# Minibinder swaps against an Hsp90 activator homologue

The target is the Activator of Hsp90 ATPase homologue 1/2-like C-terminal domain-containing protein from Actinomycetes.

Target sequence: MVQLLGCRRANRLSLREGAEMATENPAAVADTEELTVRRTIRIAAPREKVWAAVTEPAHISRWFAATVLDPQGDGSITFEGYGTVPLRVAAIDPQDSVTYLWNNDDNLGVHPAEVDEASATRFTFTLADDQDGTRLTVVESGFGATSDPAANVQSHRQGWTDELDKLVALLEDGVELAGARA

Starting minibinder: GPGLFNPFETARLLRLADEGGQEEALEFMREKLREAIERRERRGPRSEAERESLELLRDAYEAVDYALRNDVSPEAKKRVIRAVIEVVAEVRGR

The two are predicted to dock like this:
Amino acid sequence: MVQLLGCRRANRLSLREGAEMATENPAAVADTEELTVRRTIRIAAPREKVWAAVTEPAHISRWFAATVLDPQGDGSITFEGYGTVPLRVAAIDPQDSVTYLWNNDDNLGVHPAEVDEASATRFTFTLADDQDGTRLTVVESGFGATSDPAANVQSHRQGWTDELDKLVALLEDGVELAGARA
Amino acid sequence: GPGLFNPFETARLLRLADEGGQEEALEFMREKLREAIERRERRGPRSEAERESLELLRDAYEAVDYALRNDVSPEAKKRVIRAVIEVVAEVRGR
Repeated sequence: MVQLLGCRRANRLSLREGAEMATENPAAVADTEELTVRRTIRIAAPREKVWAAVTEPAHISRWFAATVLDPQGDGSITFEGYGTVPLRVAAIDPQDSVTYLWNNDDNLGVHPAEVDEASATRFTFTLADDQDGTRLTVVESGFGATSDPAANVQSHRQGWTDELDKLVALLEDGVELAGARA
Repeated sequence: GPGLFNPFETARLLRLADEGGQEEALEFMREKLREAIERRERRGPRSEAERESLELLRDAYEAVDYALRNDVSPEAKKRVIRAVIEVVAEVRGR
């Protein structure tokens, strides 16, 4: 007679098995030849929630940084301790992908009020279904026009690693991590 | 001009300050401040504002270096990290 232990022990064993089978999301990776940063993560949340979290300013503000966007897709994002950088929606394919432009360069001392396309990088969030969850990929490119492409690529690799972990925490656990709100 | 902490780096420094990574944050800050100071010294400040900014960066470097070279508490390291972030933001706004 092999009965799993009492309800309390069965719940604890089930939680451990779930945690051990959960796939840890990999860090972002840099491509030093193409000057891109890419990260693919899985989020245990419906596609619609992930889409809202990367497109709606109020939702972006909960995990990333304080974001405003007007109806034309022009706006800004304000990071605690740093200040405000311009942000623009460059392309949107509803529920599938969204592309932003911004001027987030290591060497900028003063950012323009609006996106300066000549020196901007672009980043695209792309969603795909993944069983019961959503797979999200970020690709940032265009670092060649920044003041120090190699340095910017590495700093943004770390940035997407850190910030997308905050998105996962928000959507899976309902936890807003420090630095998400201005 | 040469930058210091970008938005991603600032967010990471604040997280390290809160989550027990204070030494890592200070080491990163010391290196970035050193680079910024050296670049500004090579070019030579051309105005009173630039001289004042360079002095602020030097003060920040000394505070970071002191916190790394001495046995200061994690709370003191956190205070230094946050103070330097404020100084850098002030320099950036000039």

All structures and changes in binding described here are predicted by a computational model, not measured.

## The nonpolar contacts of helix 1

The first variant carries F8W. In helix 1 of the starting binder, F8 nestles among target F64, W102, H156, G159, W160 and E163. The prediction is essentially unchanged, so the starting design remains the current lead. W8 keeps those neighbours, reaches target S155 and hydrogen-bonds to target D106. However, binder N6 loses its hydrogen bond to target S155, and binder P7 its contact with target N104, so gains and losses may cancel.

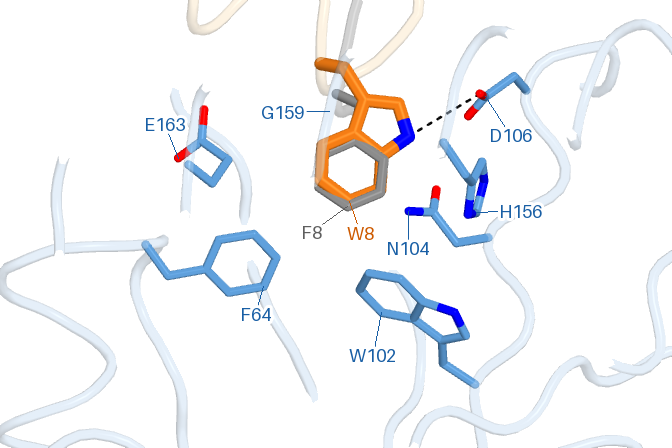
F8W beside target F64, W102, D106 and H156, with the old side chain in gray, the new one in orange and target residues in blue. Each close-up shows one of several predicted models, with close polar atoms joined by dashes; the text follows the consensus of the predictions, so the two can differ.

Further along helix 1, L14K replaces a leucine resting against target E80. The variant underperforms badly in silico and cannot be placed reliably on the target. Although lysine could in principle pair with glutamate, leucine's nonpolar packing may matter more here.

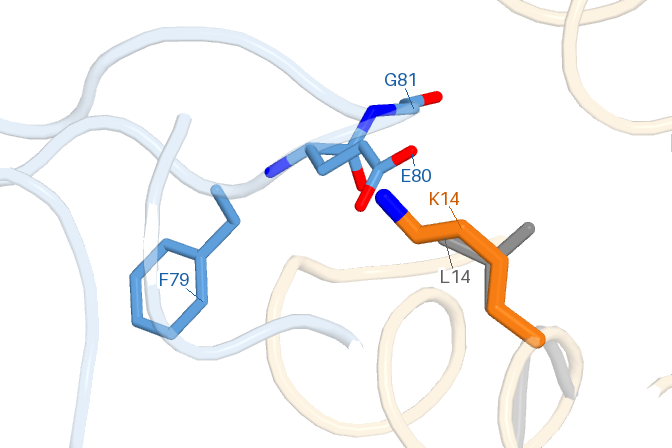
L14K overlaid on the earlier pose, near target F79, E80 and G81.

## Helix 4 and the target's Y82

R92V changes a helix 4 arginine that hydrogen-bonds to the backbone of target Y82 and lies against Y82 and G109. The modelled interface deteriorates sharply. V92 only grazes target L108 and G109, while binder P2 picks up a contact with target H111. Valine is probably too short to span the gap, and its side chain cannot donate a hydrogen bond.

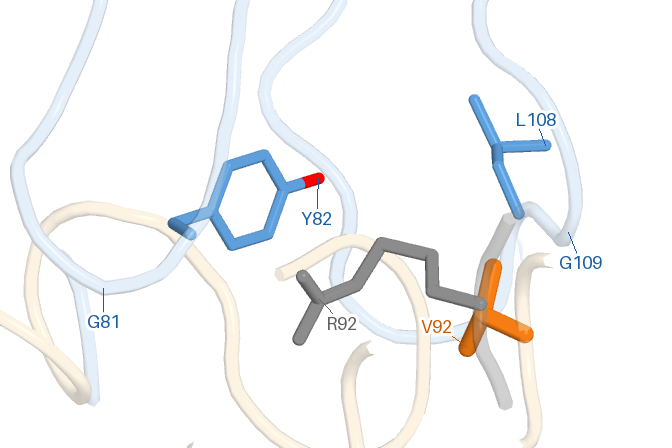
R92V with target Y82, L108 and G109.

## Helix 1 and the terminal loops

N6R/T10M/R15Y alters the binder's N-terminal loop and helix 1. N6 hydrogen-bonds to target D106 and S155, T10 touches target G81 and Y82, and R15 forms salt bridges with target D162 and E163. This variant comes out far behind in the prediction, with no dependable binding pose. Losing the polar pairings is a plausible cause, but no single swap can be blamed.

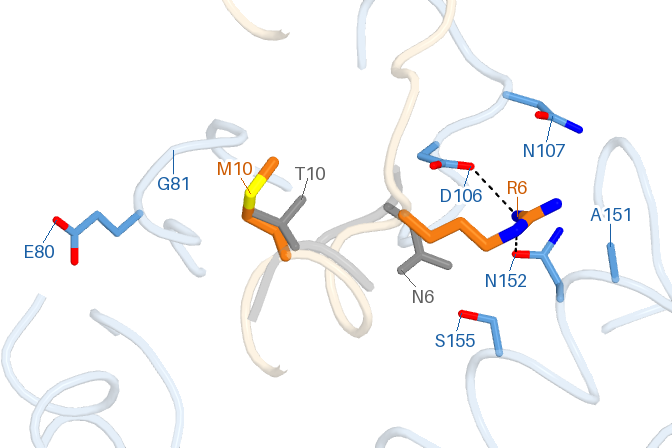
N6R and T10M with target G81, D106 and S155.

P7L/E9S/A11S lies wholly in helix 1. P7 sits against target F79, Y82 and N104; E9 touches target S155, close to the like charge of D106; and A11 just brushes target E163. The combination underperforms severely in silico, leaving its placement uncertain. Any relief from charge repulsion seems to be outweighed, though the three effects cannot be separated.

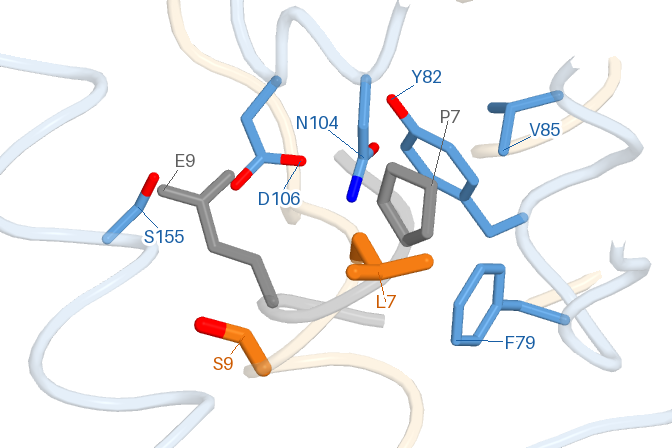
P7L and E9S with target F79, Y82, D106 and S155.

R12Q removes the charge from a helix 1 arginine that lies along target Q158 and forms a salt bridge with target D162. The modelled interface deteriorates greatly, and no trustworthy pose emerges. Glutamine can hydrogen-bond but cannot form an ion pair, which suggests that this acidic part of the target favors a positive partner.

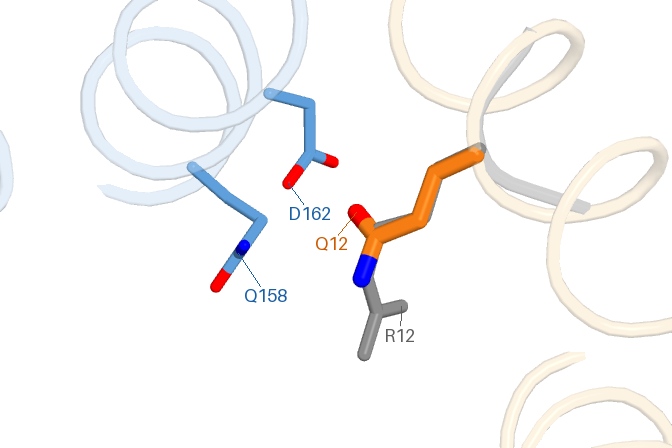
R12Q superimposed on the earlier pose, beside target Q158 and D162.

P7S changes only the proline near the start of helix 1, next to target F79, Y82 and N104. It comes out ahead in the prediction and becomes the current lead. S7 retains both aromatic neighbours and hydrogen-bonds to target N104. Binder E9 no longer sits near target D106 or touches S155, and binder F8 loses its contact with target W160. The new hydrogen bond and reduced repulsion may account for the gain.

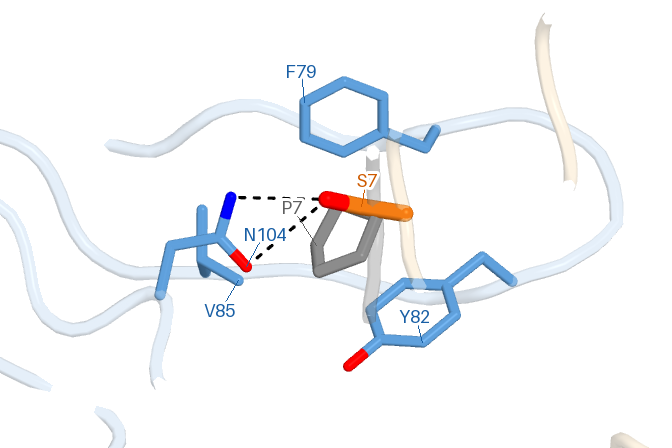
P7S among target F79, Y82, V85 and N104.

At the binder's C-terminus, R94H replaces a residue with no lasting target contact. The variant ties in silico and is not kept. Histidine finds no regular partner either, which probably explains the indifference.

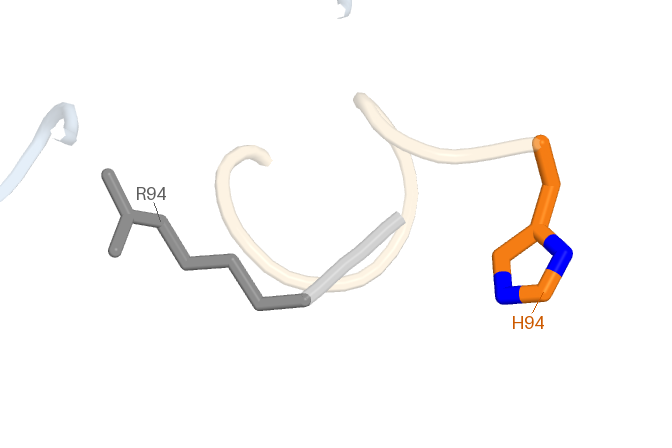
R94H, with the old binder overlaid on the new pose and no target residue near enough to draw.

R12D reverses the charge of an arginine that, in the current lead, only grazes target D162. The variant falls far behind in the prediction and has no reliable pose. Aspartate may be repelled by target D162 and E163. Together with R12Q, this suggests that arginine's charge is useful even when its direct contact is slight.

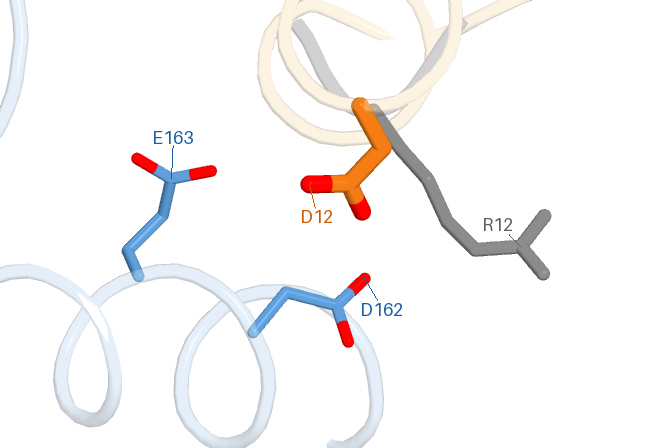
R12D placed on the earlier pose, near target D162 and E163.

F8T puts a small polar residue in place of the ring touching target F64, W102, H156, G159 and E163. In silico it underperforms by a wide margin, without a settled placement. Threonine probably leaves much of this pocket empty, and its branched side chain is also less suited to a helix.

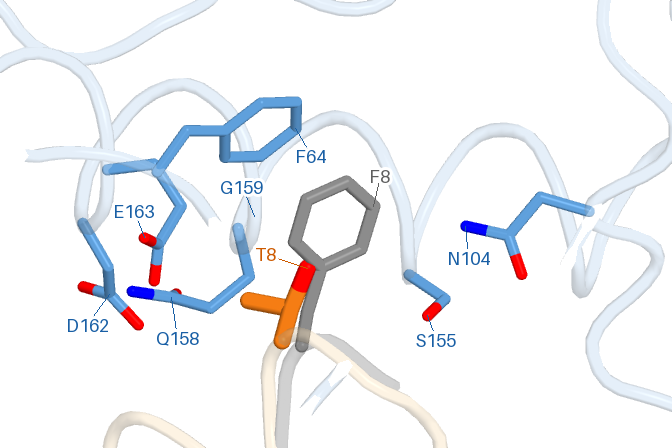
F8T overlaid on the earlier pose, with target F64, G159 and E163.

R15K/I85Y/R94Q spans helix 1, helix 4 and the tail. In the current lead, R15 leans on target K166, I85 meets target G81, and R94 has no consistent partner. The modelled interface deteriorates drastically, leaving no credible pose. Tyrosine might be too bulky for the close approach to target G81, but the variant does not isolate that swap.

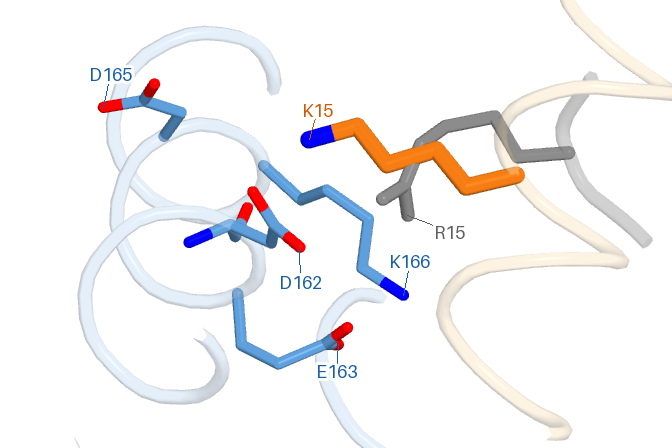
R15K superimposed on the earlier pose, near target D162, E163 and K166.

P2Q/G3T/R94N edits both ends of the binder. P2 skims target N107, G3 skims target D106 and N107, and R94 holds no steady contact. The prediction comes out level, and the current lead stays. T3 gains a hydrogen bond to the backbone of target D106, perhaps offset by the loss of the bond between binder N6 and target S155. Q2 and N94 add no contacts.

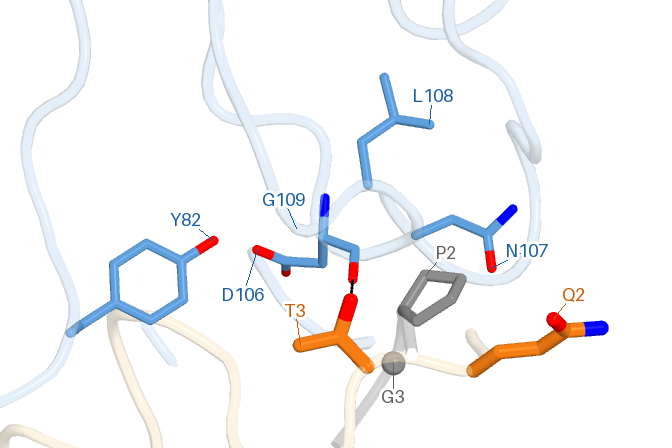
G3T and P2Q beside target D106, N107 and L108.

F8M substitutes a flexible nonpolar chain for the ring lodged among target F64, W102, H156, G159 and E163. It comes out far behind in the prediction, with its position on the target unresolved. Hydrophobicity alone appears insufficient, and the pocket's aromatic residues may prefer a flat, rigid partner.

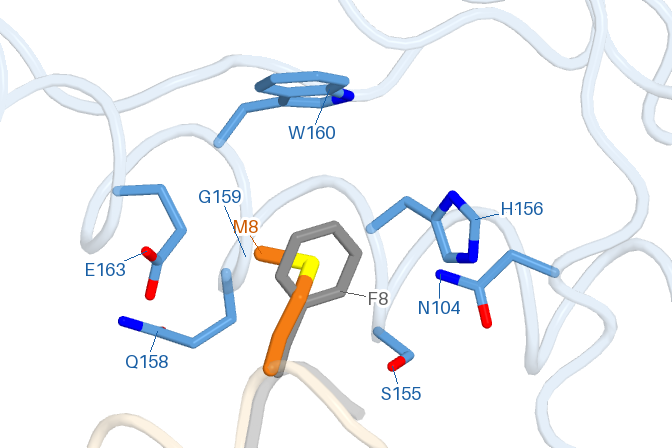
F8M placed on the earlier pose, with target H156, G159 and W160.

S7F exchanges the serine that touches target F79 and Y82 and hydrogen-bonds to N104. The variant underperforms heavily in silico. Yet F7 reaches further, adding target F64, A65 and I77, while binder F8 regains target W160 and binder A11 meets target F79. The hydrogen bond disappears, as does the contact between binder R92 and target G109. The extra packing evidently does not compensate, perhaps because a large ring disturbs how the helix sits.

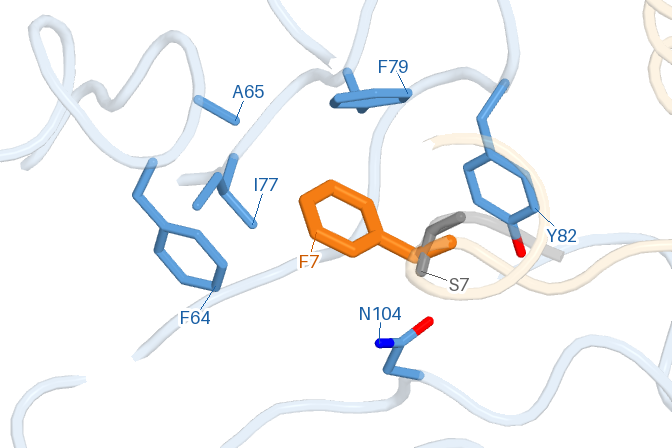
S7F among target F64, A65, I77, F79, Y82 and N104.

## The aromatic pocket and helix 2

F8W is now tried with serine at binder position 7, where F8 touches target F64, W102, H156, G159 and E163. The modelled interface improves, making P7S/F8W the current lead. W8 restores contact with target W160 and hydrogen-bonds to target D106, although binder N6 again loses its bond to target S155. The same swap is neutral in the starting design, possibly because phenylalanine already reaches target W160 there.

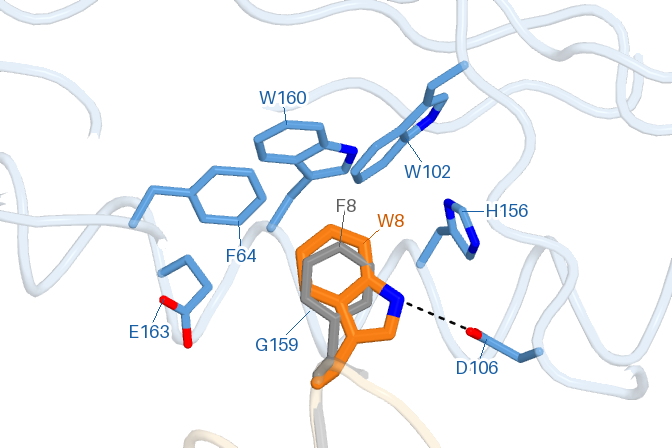
F8W with target F64, W102, D106 and W160.

S7P/W8F/R40L combines two reversions with a swap in helix 2. S7 contacts target F79 and Y82 and hydrogen-bonds to N104, W8 fills the pocket and bonds to target D106, and R40 has no stable target contact. This variant outperforms the current lead in silico and replaces it. P7 and F8 keep the packing without those hydrogen bonds, and binder R92 loses target G109. The binder's N-terminal backbone gains hydrogen bonds, from G1 to the backbone of target L108 and from L4 and F5 to target D106.

Only R40L now distinguishes this design from the start, yet L40 makes no steady target contact either. Its own contacts do not explain the gain, which may reflect an indirect effect on the binder's shape.

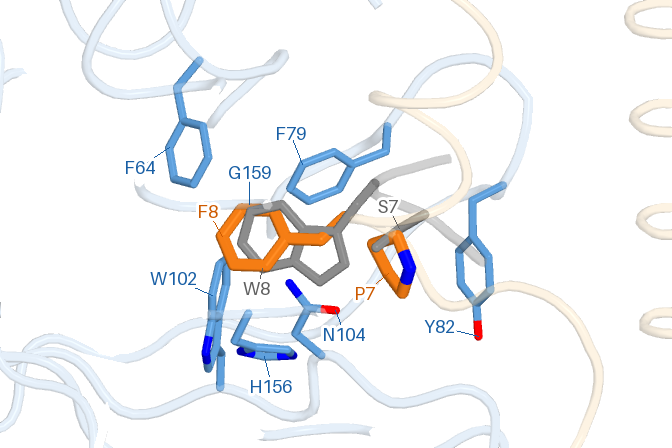
W8F and S7P with target F64, F79, Y82, W102 and N104.

F8L replaces the ring that once more touches target F64, W102, H156, G159, W160 and E163. The modelled interface deteriorates steeply, no convincing pose remains, and the swap is dropped. As with threonine and methionine, the likely reason is that a nonaromatic side chain fits this pocket poorly.

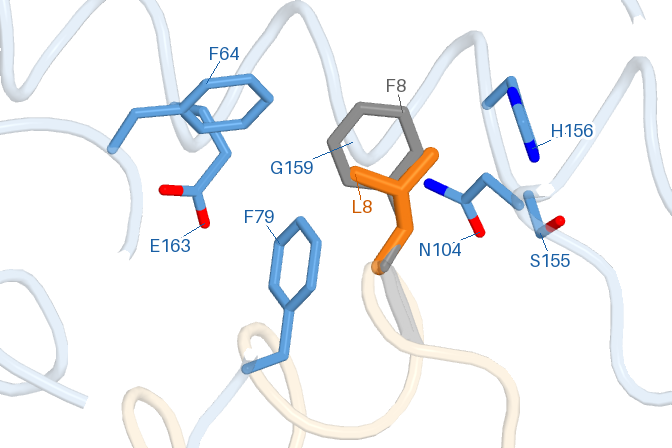
F8L overlaid on the earlier pose, near target F64, H156, G159 and E163.

## The whole interface

The best design carries R40L alone and comes out far ahead of the start in the prediction, with a confidently modelled interface.

Final sequence: GPGLFNPFETARLLRLADEGGQEEALEFMREKLREAIERLERRGPRSEAERESLELLRDAYEAVDYALRNDVSPEAKKRVIRAVIEVVAEVRGR

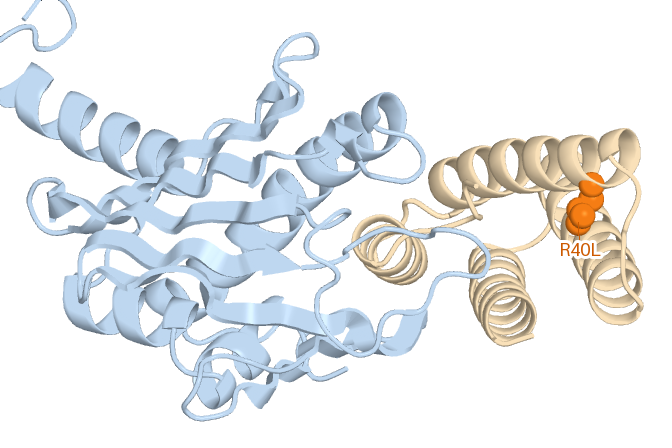
The final complex, with the target in pale blue, the binder in pale orange and the R40L side chain as orange spheres.

The predictions favor an interface built around binder helix 1. Position 8 needs an aromatic ring, phenylalanine or tryptophan, in the pocket lined by target F64, W102, H156 and W160. Position 7 suits a compact residue, proline or serine, against target F79, Y82 and N104. Arginine is favored at 12, facing target D162, and leucine at 14, beside target E80.

On helix 4, the predictions favor the long reach of R92, which in the final model bonds to the backbone of target Y82 and forms a salt bridge with target D106. Binder R15 and R82 pair with target D162 and E80 respectively, though neither is tested alone. The N-terminal backbone holds the target's D106 to L108 loop, leucine is preferred over arginine at binder position 40, and position 94 appears tolerant.

The swaps to avoid, on these predictions, are a nonaromatic residue at 8, a bulky ring at 7, a neutral or acidic residue at 12, lysine at 14 and a short nonpolar side chain at 92.